# Fitting a nanobody to the loop and helices of a RelE/ParE toxin

The site on this target, a bacterial RelE/ParE family toxin from a type II toxin-antitoxin system, poses a problem of mixed chemistry. An arginine-bearing loop lies near a helix with acidic side chains, and hydrophobic residues are scattered among them. A binder has to accommodate both signs of charge while covering the nonpolar surface.

The target sequence is: MPPRPLQITAFTRPNSKFAKMVRRLPSRMQRELERVIDELCAGELAPGRNLERLRIGDNFYSVRLNRNFRFVFSILDDGIGWAIAVGPHDTAYEVAERSQQ

The starting nanobody, 120 residues long, is: QVQLQESGGGLVQAGGSLRLSCAASGSIRVFLDMGWYRQAPGKQRELVAHSTIDGSTNYADSVKGRFTISRDNAKNTVYLQMNSLKPEDTAVYYCNADQWLVMSGDEHYWGQGTQVTVSS

Both chains are numbered sequentially, so nanobody positions follow no antibody numbering scheme. All structures and outcomes here are computed predictions, plausible but untested by experiment.

At the outset, the binder's CDR1 makes backbone hydrogen bonds with target F11 and salt bridges with target R13 and D38. CDR2 rests on target I80, while CDR3 covers target P14, V22 and the helix from Q30 to E34, and also pairs with R13. Substitutions are always in the binder, and each variant is compared with the working design, the best one so far.

## CDR1 along the target's loop

I28K with D33W is predicted to enhance affinity greatly. Binder I28 only grazes target C41, whereas K28 lies against target D38, a suitable neighbour for a positive charge. W33 gives up the aspartate's salt bridge to target R13 and finds no lasting partner.

The pose also shifts. Binder R29 gains a salt bridge to target E34, and binder V30 and L32 settle against target T9 and R13, respectively. Binder F31 loses its backbone bond to target F11, and CDR3 sheds some packing. Credit cannot be assigned to either substitution here, and both are carried forward.

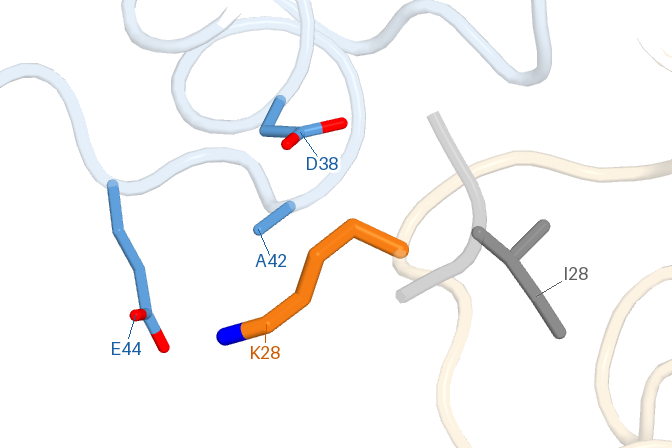
I28K near target D38, A42 and E44, with the old binder laid onto the new pose, the old side chain gray, the new one orange and target residues blue. In every panel, a dashed line is a polar contact in that particular model; the description keeps to bonds found in a majority of the models.

Against the working design, V30G wins on predicted affinity. Valine both packs on target T9 and bonds to its backbone, and glycine keeps only the bond. The contacts alone do not explain the gain, though a more flexible backbone may sit more easily against the loop. G30 is kept.

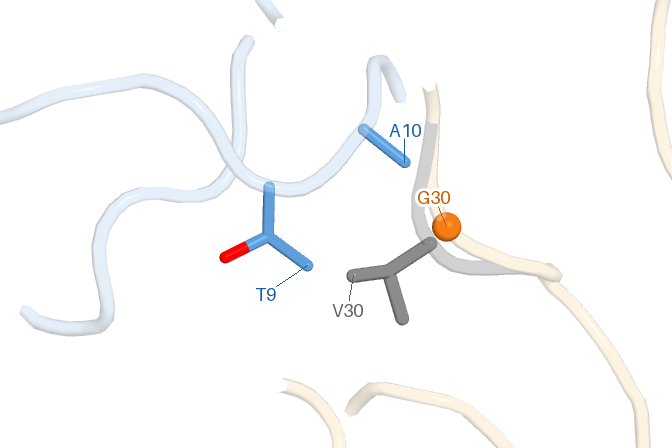
V30G beside target T9 and A10.

## CDR3 between loop and helix, and its neighbours

For K28R with W100M, the computed verdict is a large loss. In the working design, K28 brushes target D38, C41 and A42, and W100 packs on target P14. The variant cannot be placed reliably. Since arginine preserves the charge, losing the broad indole ring is the more tempting explanation, but the two changes are not separated.

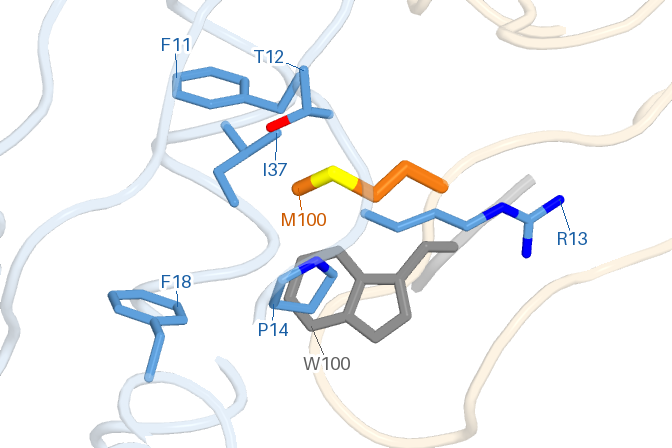
W100M amid target F11, T12, R13, P14, F18 and I37.

With W100I and V102Y, the interface is expected to bind worse. I100 packs on target R13 instead of P14. Binder V102 sits against target Q30, L33 and E34, with a backbone hydrogen bond to E34. Tyrosine keeps that bond, reaches target P14, F18, I37 and A83, and hydrogen-bonds to the backbone of T12. Meanwhile binder L32 and D106 lose their packing on target R13, so the added reach may come at its neighbours' expense.

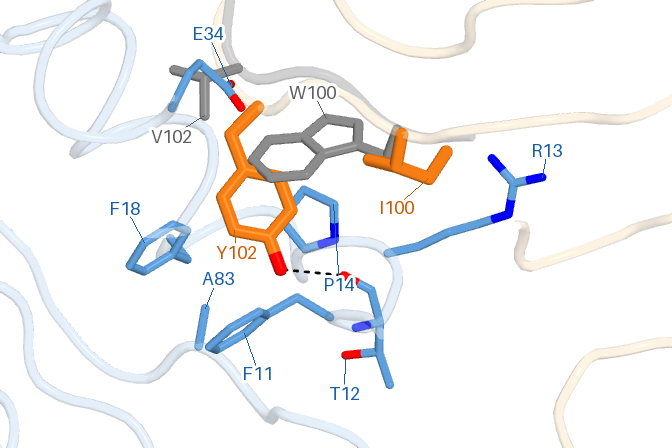
V102Y and W100I with target F11, T12, R13, P14, F18, E34 and A83.

According to the model, G30Y with L101H decreases binding. Y30 retains the backbone bond to target T9 and restores packing there, while H101 makes only glancing contact with target E34, against which leucine packs. Either could be responsible, although the earlier valine already suggests that packing on T9 offers little.

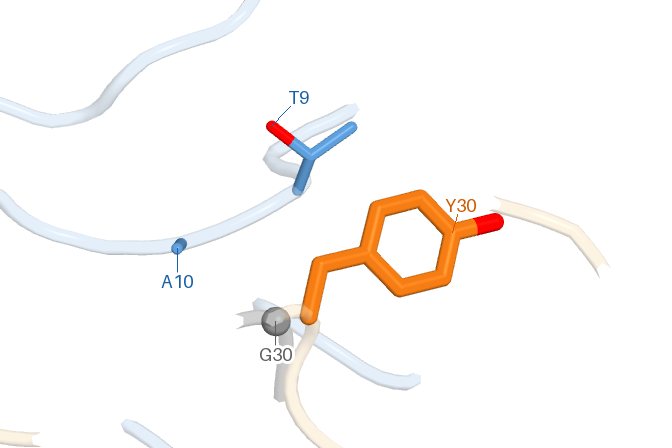
G30Y beside target T9 and A10.

V102F alone is predicted to reduce affinity. The ring keeps target L33 and E34 and adds F11, P14, F18, I37 and A83, but leaves Q30, and binder D106 stops packing on target R13. As with tyrosine, broader contact brings no benefit, perhaps because an aromatic ring changes how CDR3 sits.

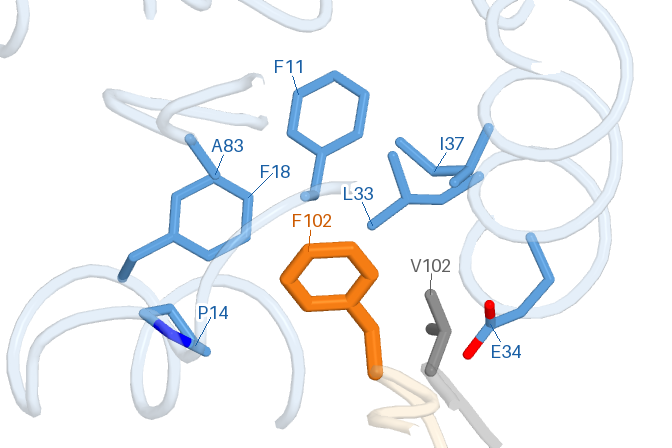
V102F among target F11, P14, F18, L33, E34, I37 and A83.

D54Y with W100F loses to the working design on predicted affinity. Y54 packs on target T12 and I80, where aspartate scarcely reaches I80. F100 keeps target P14 and also leans on R13, while the salt bridge from binder D98 to R13 disappears. That lost pairing may outweigh the new CDR2 packing, but neither substitution is tested alone.

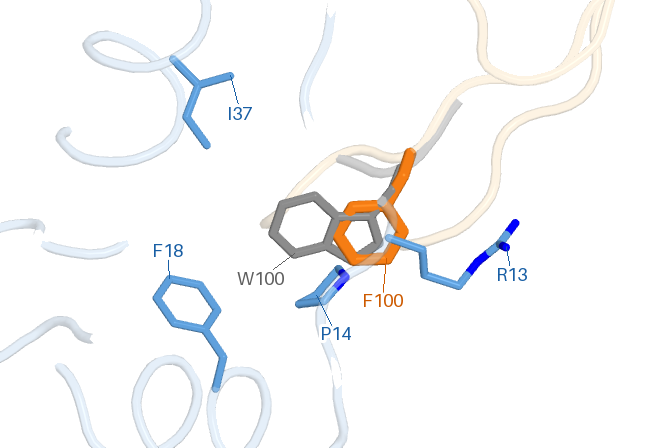
W100F near target R13, P14, F18 and I37.

## The charged contacts

The computed verdict on R29Y is a large loss. Binder R29 forms salt bridges with target E34 and D38 and packs against I37 and C41. With tyrosine, no dependable pose emerges. Arginine probably suits this helix because it combines a positive tip for the acids with an aliphatic stem for the residues beside them, and tyrosine cannot supply the charge.

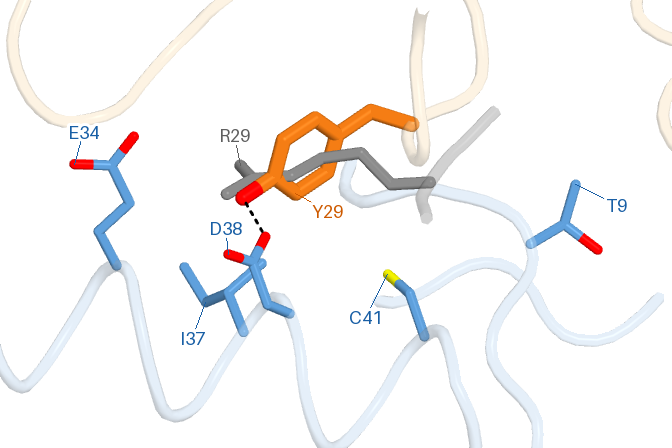
R29Y with target T9, E34, I37, D38 and C41.

With K28E and D98K, the interface is predicted to bind worse. E28 packs on target A42 but gives up lysine's light contact with D38 and C41. K98 loses the salt bridge to target R13 and has no stable partner. Each reversal places like charges near one another, so either may contribute.

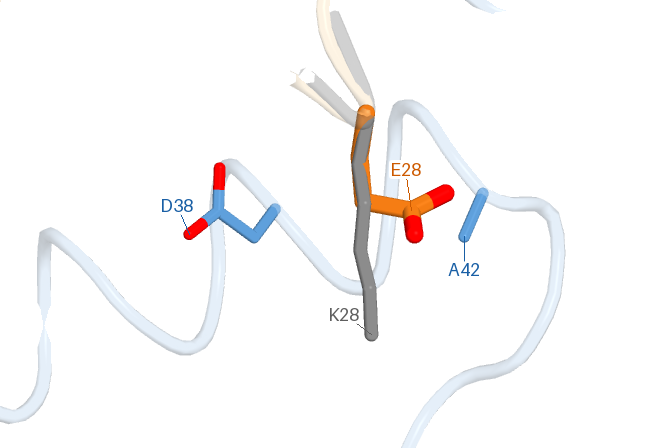
K28E near target D38 and A42.

In the model, W33D increases binding. Tryptophan has no persistent target contact, and the restored aspartate just reaches target R13, although binder D106 loses its packing on that residue. A favourable charge near the arginine is a plausible reason. D33 is kept, and the result suggests that K28 drove the gain when it arrived together with W33.

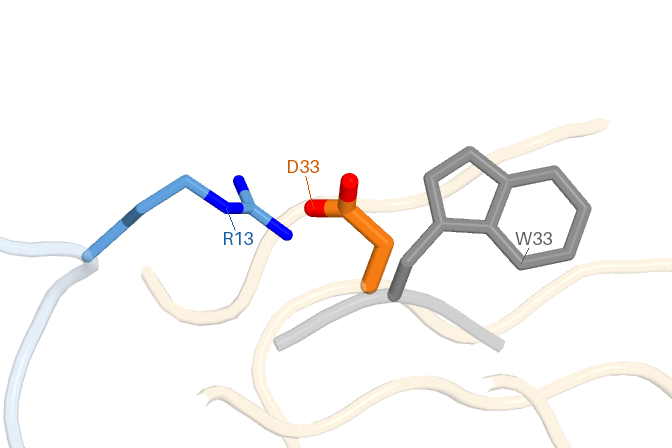
W33D beside target R13.

## The tip of CDR3 on the helix

V102G is predicted to reduce affinity sharply. Glycine removes the side chain that packs on target Q30, L33 and E34, and the model no longer settles on a pose. Valine probably both fills this spot and restrains the loop for its backbone bond to E34.

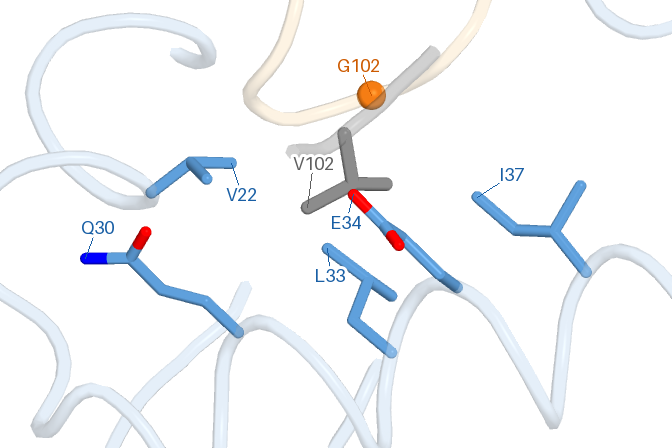
V102G facing target V22, Q30, L33, E34 and I37.

V102K with M103W loses heavily on predicted affinity. Binder M103 ordinarily lies along target Q30 and R31 and, like V102, bonds to E34 through its backbone. The variant has no trustworthy pose. A charge beside target L33 or a bulky ring against the helix could each be disruptive.

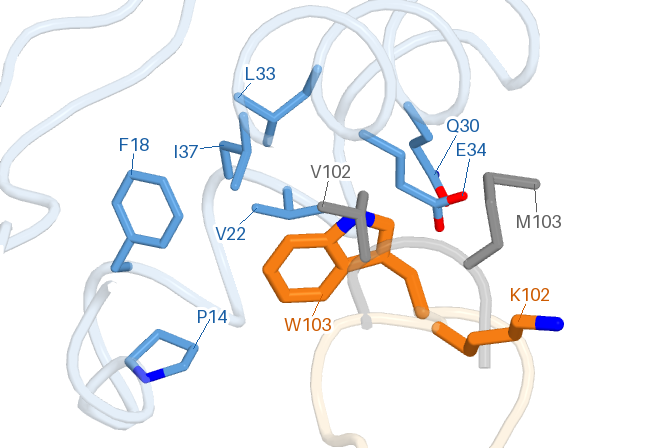
M103W and V102K with target P14, F18, V22, Q30, L33, E34 and I37.

## CDR1 and CDR2 around target T12

For L32I with D54F, the computed verdict is a gain. I32 packs on target T12 and R13 just as leucine does. F54 replaces a marginal contact with target I80 by packing on T12, L76 and I80, a largely nonpolar patch better suited to a ring than a carboxylate. This points to F54, though nothing isolates it, and the similar Y54 appears in a losing variant alongside W100F. Both substitutions are carried forward.

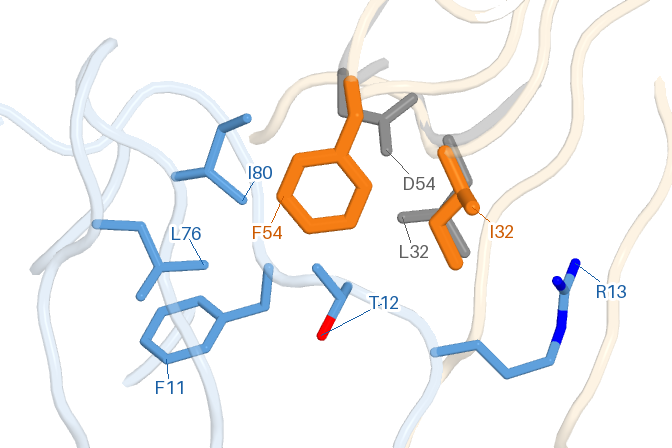
L32I and D54F with target F11, T12, R13, L76 and I80.

## The helix face from both sides

With G30R and D106T, the interface is expected to bind much worse. R30 abandons glycine's backbone bond to target T9, packs on A10, I37 and C41, and pairs with E34 and D38. Binder R29 loses its packing on I37 and C41 and its bond to the E34 backbone, suggesting that the two arginines compete for one site. T106 also reduces a salt bridge with target R13 to a hydrogen bond.

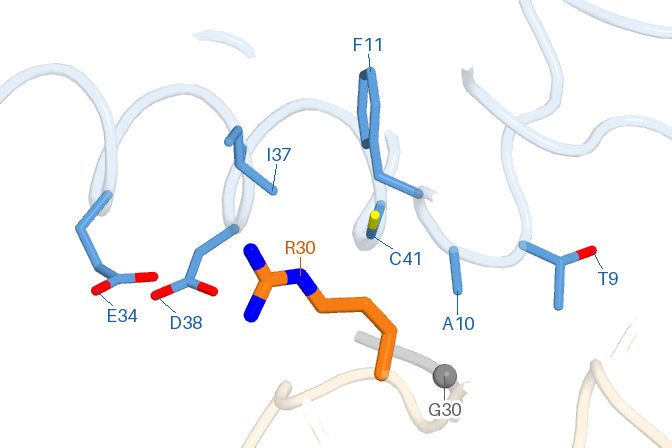
G30R among target T9, A10, F11, E34, I37, D38 and C41.

According to the model, M103D greatly decreases binding. Methionine's packing on target Q30 and R31 and its backbone bond to E34 give way to a faint contact with Q30. Aspartate is probably too short and polar to cover this surface, and it may be repelled by E34.

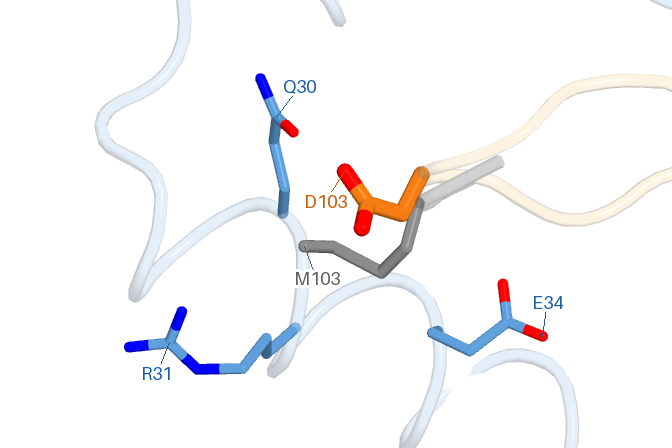
M103D beside target Q30, R31 and E34.

R29K with G30D is predicted to reduce affinity substantially. K29 keeps the salt bridges to target E34 and D38 but loses arginine's packing on I37 and C41 and its bond to the E34 backbone. D30 loses the backbone bond to target T9 and only skims T9 and A10, while binder K28 comes off target D38. Keeping the salt bridges appears insufficient, though the blame cannot be divided.

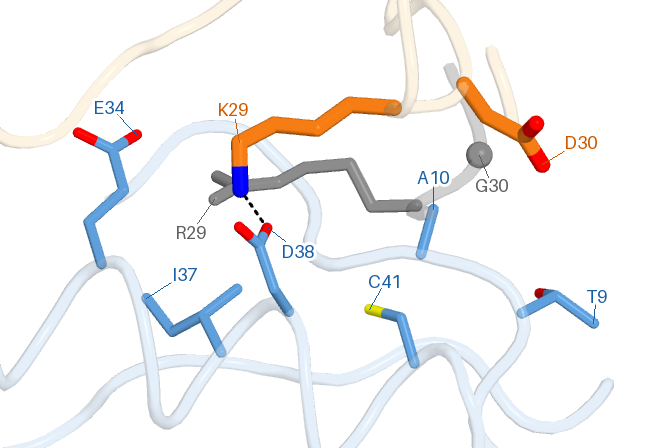
R29K and G30D with target T9, A10, E34, I37, D38 and C41.

V102L loses by a wide margin on predicted affinity. Leucine keeps target L33 and E34, including the backbone bond, and trades Q30 for V22. So modest a change in contacts hardly explains so large a loss. Together with the glycine and phenylalanine results, it suggests that valine's compact, β-branched shape matters.

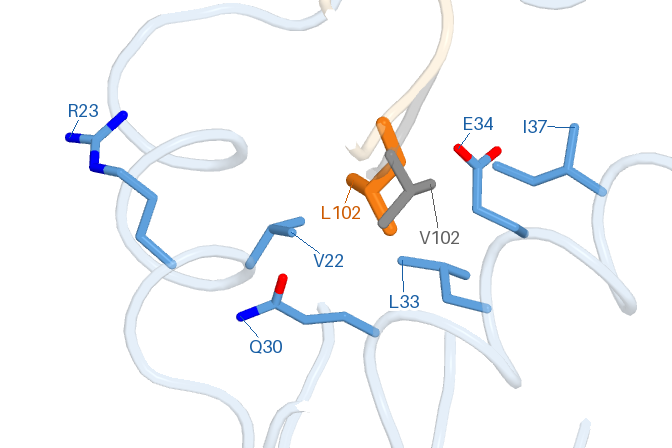
V102L near target V22, R23, Q30, L33, E34 and I37.

For I53W with V102S, the computed verdict is a large loss. Binder I53 normally packs on target A10 and I80, and V102 against the helix, but this variant yields no reliable complex. Tryptophan may crowd the first site, or serine may leave the second underfilled.

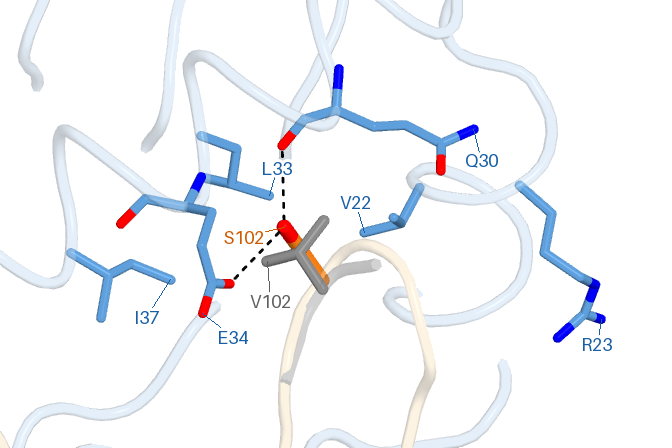
V102S near target V22, R23, Q30, L33, E34 and I37.

## What this target wants

The best design overall carries I28K, V30G, L32I and D54F, with position 33 back at aspartate. It has a confidently modelled interface and is predicted to bind far better than the start.

Its sequence is: QVQLQESGGGLVQAGGSLRLSCAASGSKRGFIDMGWYRQAPGKQRELVAHSTIFGSTNYADSVKGRFTISRDNAKNTVYLQMNSLKPEDTAVYYCNADQWLVMSGDEHYWGQGTQVTVSS

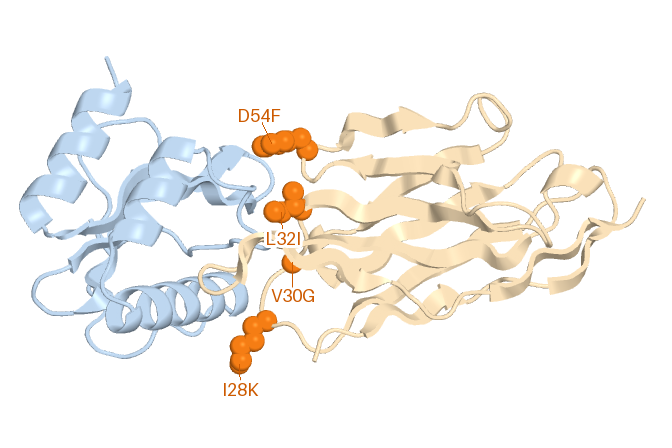
The whole final complex, with the target pale blue, the binder pale orange and side chains that differ from the start as orange spheres.

The predictions favor a binder with positive charge facing the acidic helix and negative charge facing the loop. Binder R29 is central, pairing with target E34 and D38 while covering I37 and C41, with K28 alongside. Acidic D98 and D106 pair with target R13, and aspartate is preferred to tryptophan at nearby position 33. Glycine at 30 holds the backbone bond to target T9.

The favored nonpolar contacts are specific in shape. Binder V102 and M103 lie against the helix and bond to target E34 through their backbones, and W100 covers target P14 and V22. Binder I32 rests on target T12 and R13, I53 on A10 and I80, and F54 on T12, L76 and I80.

The clearest things to avoid are shrinking or enlarging V102, putting an acid at 103, and replacing R29 with an aromatic ring. Paired substitutions also caution against replacing W100, reversing the charges at 28 and 98, or adding a second arginine at 30. In these predictions, a side chain that touches more of the target often fails to help when its neighbours lose their own contacts.